The target was the cell division protein ZapA from Eubacteriales.

Target sequence: MPERVTVHINGRDFNIRSEYDEKYVSDIAYYVNKLIKDLLANNPRLDSLMATTLATVNVTDELFKAQKKLSEYENTPINKSAEYMDLNEAYQEALKKIEKLQEELNNKADELVKTKLNTEDLYQQLSRIKEGTSQDSDSKTIKNNNKKNNNNNNVK

Starting minibinder sequence: SEEEAVDALLAGLSPEQREELEKLKKKGNPYEIAGAINFIQLAQRVAEEGDEETQEILQEQFNKLDPDPQEFFREIAKLYIAAQN

Folding the sequences together gives this model.
């Protein structure tokens, strides 16, 4: 029983643990790639990071719709197991899509930083994007980073 | 883990705001919360750059969401902004 499946998404290979067969997981990867590709094709101003971010938004909407339907079935006097299993499968599929999109987002963010490392423009843009977090990347406990470092210096 | 990454991005919340985050974790898993944060970060960057065409694209995508995910994104945005201060 293969517990790990390698799929190709947006130019990268991913190794996934799956209770589902290779075809099912490959279909998910195809869906995710098509969603990103369609966003890029329809919106030429988007780069790959932006399109992946928006794909996550779309999959989140699908997940909420699936959760709402599951809740409706749970409140029905008769729980129809086959319909519930189909909806649960749709929920699990959406979860895998969003997991893959989040991995892709992290990878694209890292690539952007590394590609433009040490350029003033890139670091300035990243700093502006993360301006509210201020260098609180100290692992875990964040409270003193938010107040102690340079947060008192608001002249920018 | 994704949950740990989300907690790190939302560090600095008050206990009351942390309680609100715990309620939101029941509505959406850590990947959905991270996705909402990433969207908010993208929207902030696009606004700072003055890229009006991309702002319109982001707004159109947000407007396509059903009311529940829109509310979820708004609540995450409030917590994210609070954590930045």

Every structure and every effect on binding described here came from computational prediction, and none was measured.

The first mutant, D51W with E53K, was built from the starting design and was predicted to be a far weaker binder. Binder D51, in a loop, and E53, on helix 4, had both formed salt bridges with target R45, and without them no reliable bound structure emerged. Removing both acids and putting a positive charge near an arginine probably cost the binder an anchor.

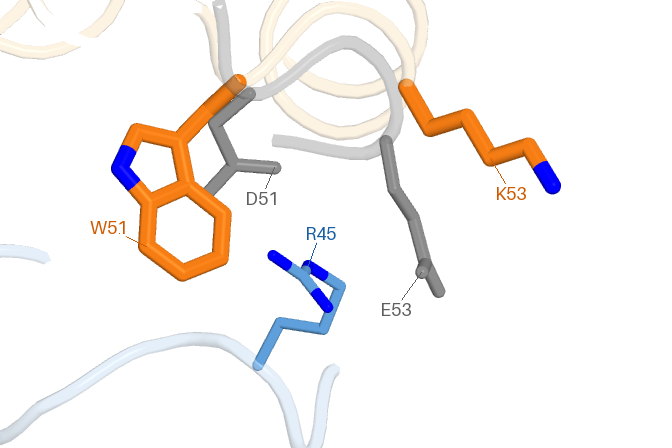
D51W and E53K laid onto the earlier pose near target R45, with old side chains gray, new ones orange and target residues blue. These views use one predicted model apiece and draw its polar contacts as dashes; some don't hold up in repeat predictions, and the text doesn't count them.

Against the current lead, still the starting design, P69A likely tied on binding. This helix 5 proline had rested against target D61 and F64, and alanine kept only F64. The binder shifted, and its D66 and D68 gained salt bridges to target K68, perhaps offsetting the loss. The proline stayed.

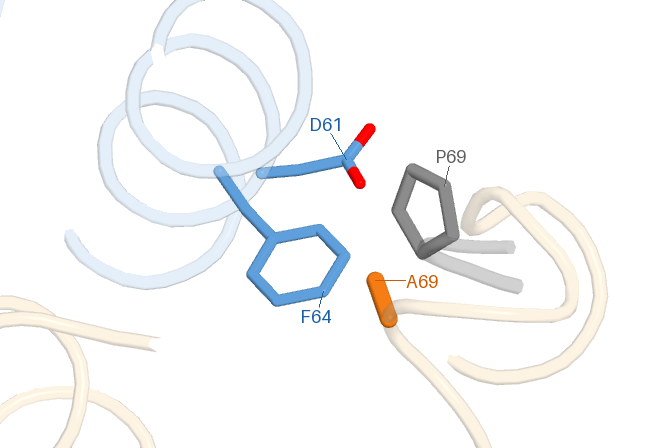
P69A beside target D61 and F64.

With E32P and E53Y, the binder's predicted affinity fell sharply. Binder E32, on helix 3, had lain against target T60, L63 and I98, while E53 had paired with target R45. The mutant could not be placed with confidence. Proline tends to disrupt helices and tyrosine cannot make a salt bridge, so either could have been responsible.

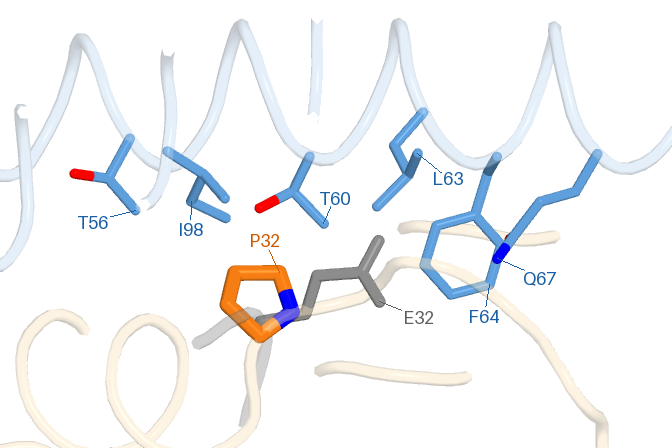
E32P laid onto the earlier pose, near target T60, L63 and I98.

Next came R45M with F72W, whose computed binding was far weaker than the current lead's. The binder's own R45, on helix 3, had only grazed target L49, M50 and L112, while its F72, on helix 5, had sat against target F64. No convincing complex formed. Tryptophan may have been too bulky there, but the two replacements were not separated.

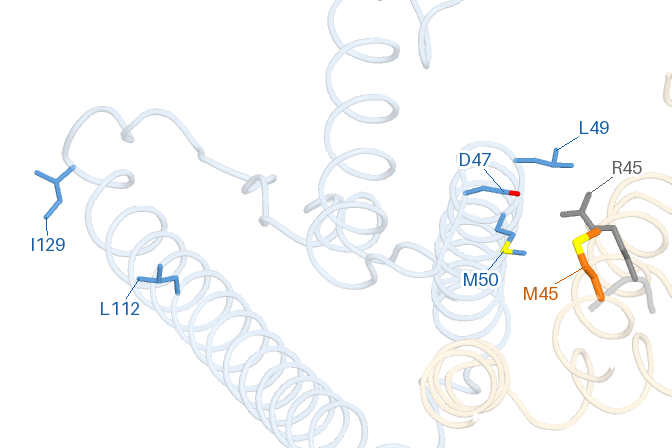
R45M near target L49, M50 and L112.

The I57G and F73W mutant was predicted to be much the weaker binder. Binder I57, on helix 4, had covered target N43 and L46, and F73, on helix 5, had met target V57 and T60. Again the placement was unreliable. Glycine removes a hydrophobic side chain and loosens a helix, while tryptophan might have crowded its site.

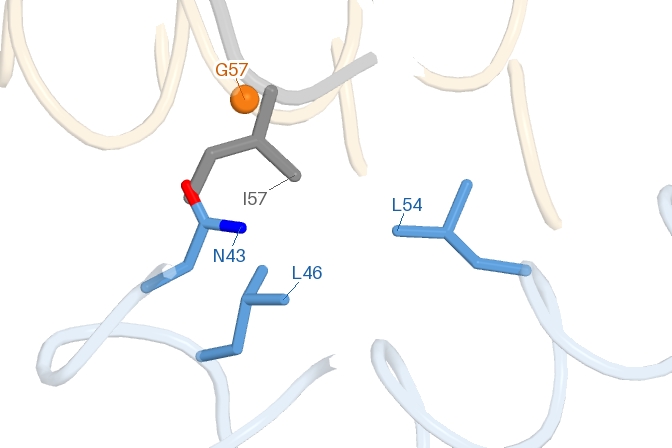
I57G near target N43, L46 and L54.

Against the current lead, N38S likely won on binding. On binder helix 3, the asparagine had hydrogen-bonded to target Q102 and leaned on L105, whereas serine only brushed those residues and T53. The contacts alone did not explain the gain, though a smaller side chain may have allowed the accompanying shift in pose. This mutant became the current lead.

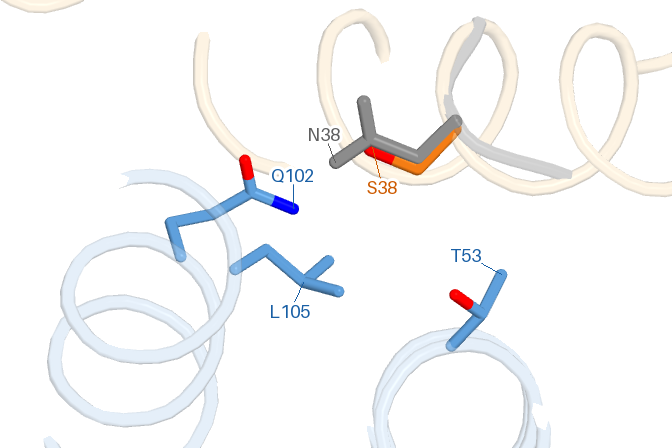
N38S near target T53, Q102 and L105, with the old binder laid onto the new pose.

With E32M and T54I added, predicted affinity rose. Binder E32 had been lying against target T60, L63 and F64; methionine kept these and reached I98. On helix 4, isoleucine retained the threonine's contact with target M50 and added target R45. The pose moved, bringing binder D68 against target F64. Nonpolar side chains plausibly suited these largely greasy surfaces, though neither could be credited alone. Both were carried forward.

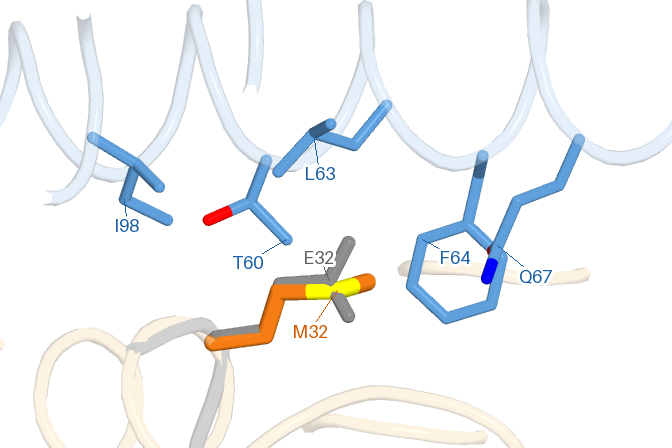
E32M near target T60, L63, F64 and I98, with the old binder laid onto the new pose.

For D51W with L58W, modelled binding was far below that of the current lead. Binder D51 had been paired with target R45, and binder L58, on helix 4, had nestled against target L54. No trustworthy pose remained. Both mutants containing D51W had now collapsed, which pointed toward that salt bridge, although crowding at position 58 could also have explained this result.

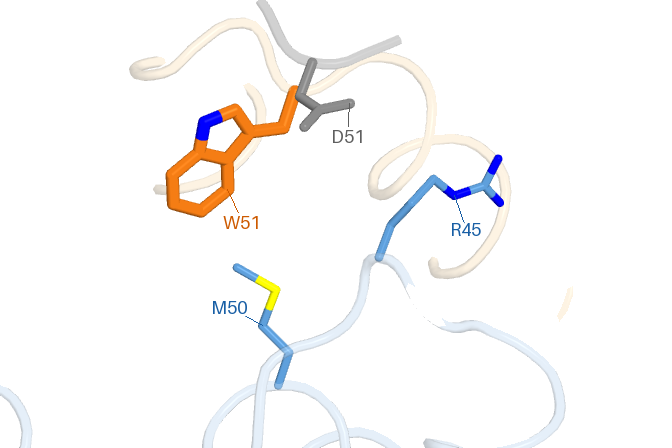
D51W near target R45 and M50.

The D68E and Q84N mutant, built from the current lead, was predicted to be neither stronger nor weaker. Both positions lay on binder helix 5. The aspartate had rested on target F64, while the longer glutamate only skimmed F64 and K68. Position 84 made no lasting contact in either form. Neither replacement was kept.

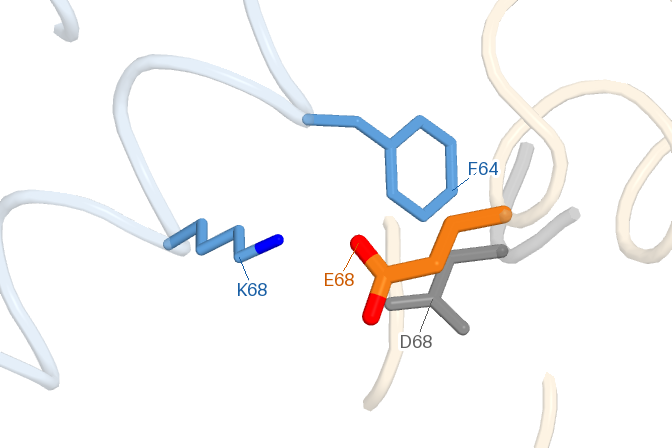
D68E near target F64 and K68.

S1G likely tied with the current lead on binding. The serine at the binder's N-terminus had just grazed target K156, and glycine made no persistent contact, so there was apparently little to lose. It was not adopted.

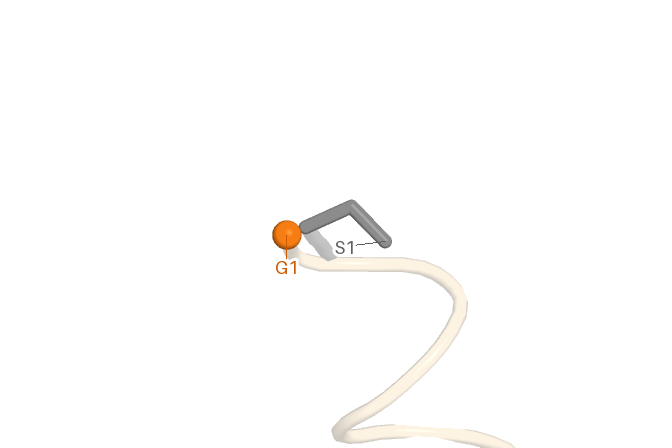
S1G, with no target residue close enough to draw.

When the binder carried G35S, its predicted affinity went up. This helix 3 glycine had made a backbone hydrogen bond to target Q102. Serine instead sat against target T56, hydrogen-bonding to T56 and T60 and to the backbone of T56 and V57. A small hydroxyl seemed well matched to this threonine-lined spot, and the mutant became the current lead.

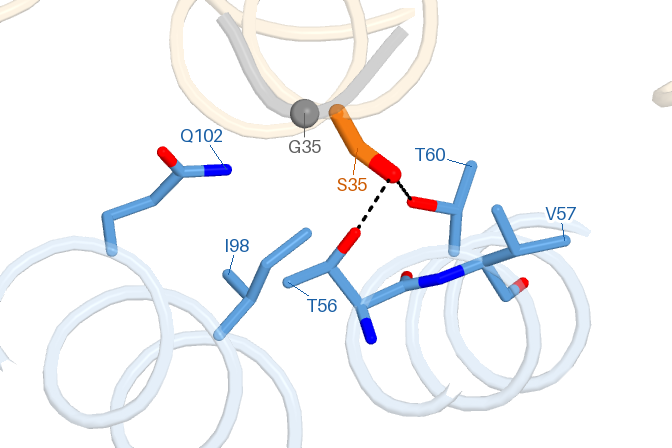
G35S among target T56, V57, T60 and Q102.

D68E was then assessed alone, and its computed binding was on par with the current lead's. Either acid on binder helix 5 lay against target F64, so the extra length seemed to offer nothing. The aspartate stayed.

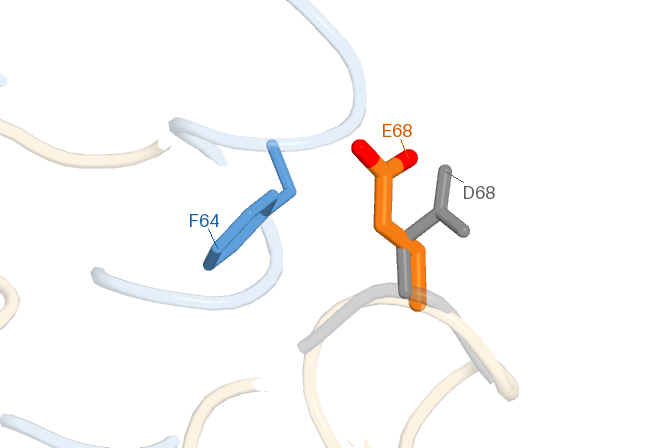
D68E beside target F64.

The E60Q mutant was predicted to bind neither more nor less tightly. This helix 4 position of the binder had no sustained contact with the target before or after, which probably explained why its charge mattered little. It was left as glutamate.

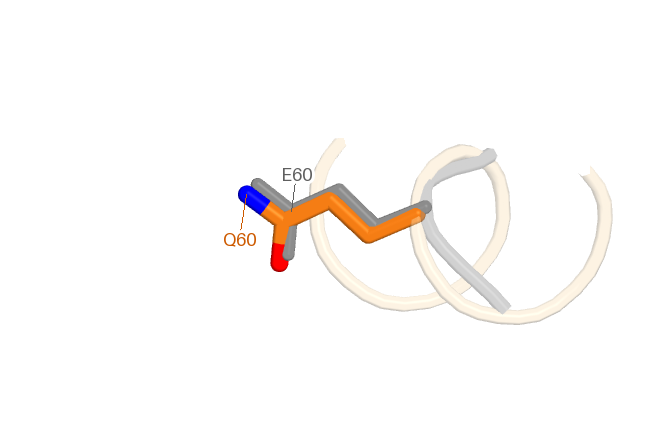
E60Q, with no target residue within drawing range.

Against the current lead, S1G with D68E likely came out even on binding. The pose shifted, but the binder's first residue stayed clear of the target and its residue 68 stayed on target F64. As in their separate tests, neither replacement was retained.

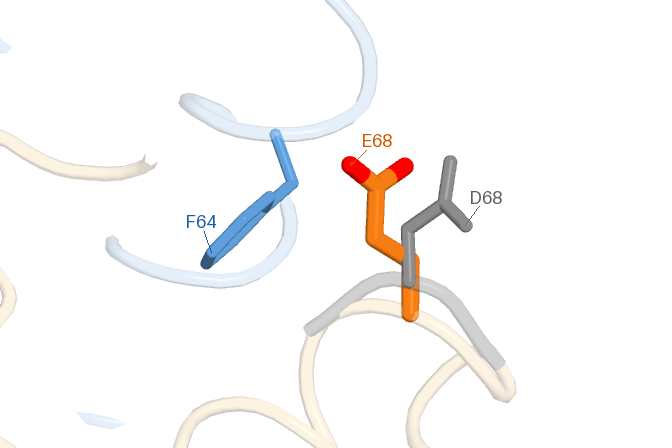
D68E next to target F64.

With D66G and P69A, the binder's affinity was predicted to rise. Binder D66, in the loop before helix 5, had made a backbone hydrogen bond to target D61 while holding its own negative charge close to that acid. Glycine kept the bond without the charge, and alanine, like proline, touched target D61 and F64. Since P69A alone had tied in an earlier design, relief of repulsion was the likelier explanation, although D66G was never tested alone. The pair went into the current lead.

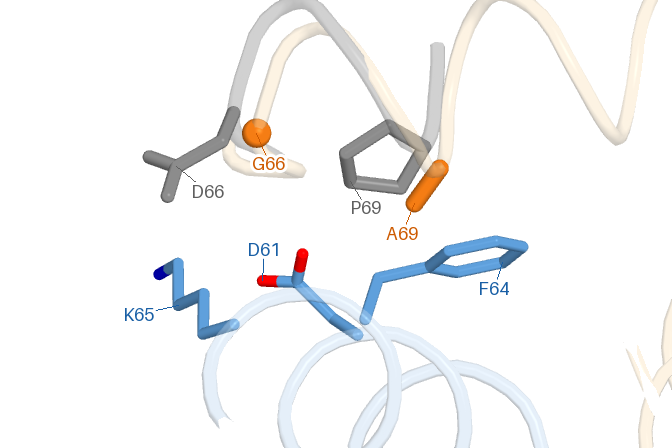
P69A and D66G near target D61, F64 and K65.

For M32H with D68V, modelled binding was weaker than the current lead's. At binder position 32, histidine held on to target T60 and L63 but lost F64, which valine at 68 still touched. Binder I54 gained contact with target R45, but binder K27 lost its backbone hydrogen bond to target Q67. A rigid, polar ring may have fitted less well than flexible methionine, though the valine could also have contributed.

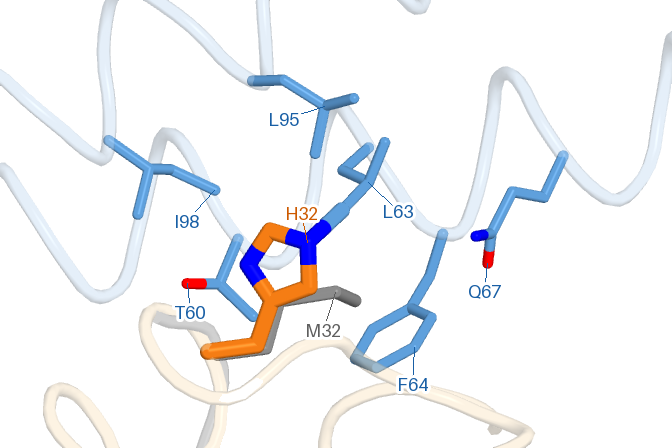
M32H near target T60, L63, F64 and Q67.

The F72L mutant, built from the current lead, was the weaker binder in the prediction. Leucine on binder helix 5 still met target F64, and binder I54 picked up target R45, so the contacts gave no clear reason. Perhaps phenylalanine's flat ring covered F64 better than a smaller, branched side chain could.

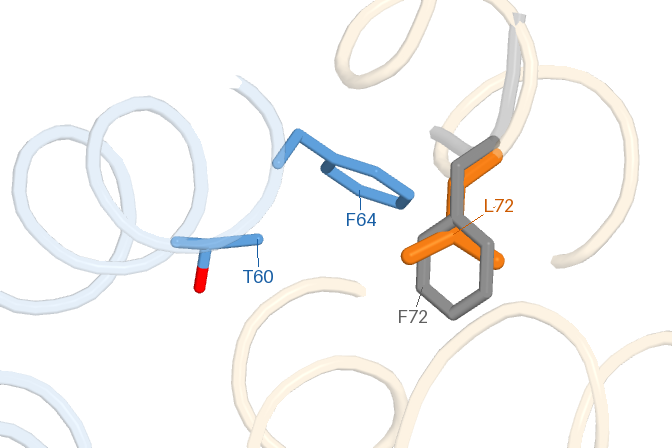
F72L near target T60 and F64.

Against the current lead, S38P likely lost on binding. Where serine had lightly touched target T53, Q102 and L105, proline pressed on L105 and the pose shifted. Binder F39 gained target T53 and binder I54 gained target R45, but binder S35 lost its hydrogen bonds to target T56 and V57. Proline probably distorted helix 3 just a turn away from that serine.

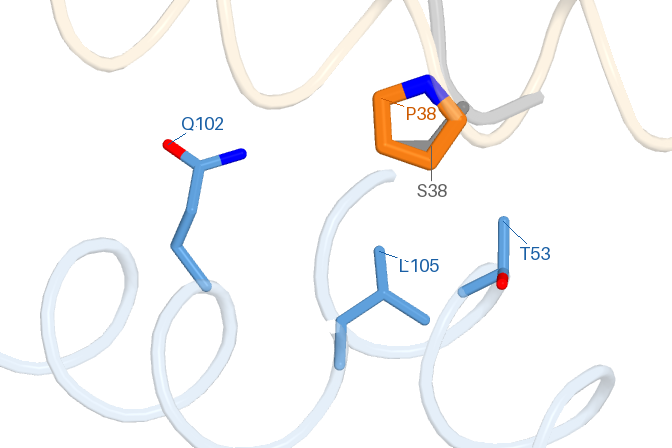
S38P near target T53, Q102 and L105.

The best design overall therefore carried E32M, G35S, N38S, T54I, D66G and P69A. It had a confidently modelled interface and was predicted to bind far better than the starting design.

Final sequence: SEEEAVDALLAGLSPEQREELEKLKKKGNPYMIASAISFIQLAQRVAEEGDEEIQEILQEQFNKLGPDAQEFFREIAKLYIAAQN

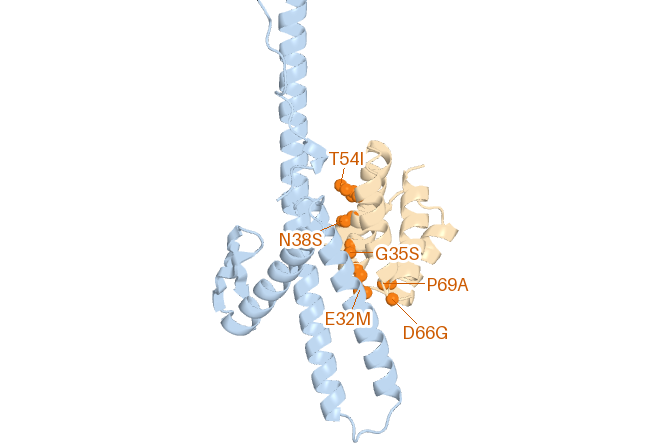
The whole final complex, with the target pale blue, the binder pale orange and side chains that differ from the start as orange spheres.

So what did this target want? The predictions favored a broad hydrophobic face on its helices. Binder Y31 lay against target I98, E99 and Q102, and M32 against target T60, L63 and F64. Binder F39, L42, I54, I57, L58, L65 and F73 covered the stretch from target N43 to D61. Against target F64, phenylalanine at binder position 72 was preferred to leucine.

Within that face, the predictions favored small polar residues on helix 3: serine at 35 to hydrogen-bond with target T56 and T60, and serine over asparagine or proline at 38. Around the edges, they favored keeping binder D51 and E53 acidic beside target R45, and an uncharged glycine at 66 beside target D61, though both preferences rested on paired replacements. Binder positions 1, 60 and 84 seemed indifferent to the changes tried, and 68 accepted either acid.

The predictions argued against proline in helix 3 and against giving up the salt bridges to target R45. More tentatively, since these came only in pairs, they disfavored histidine at binder position 32, glycine at 57, and tryptophan at 58, 72 or 73.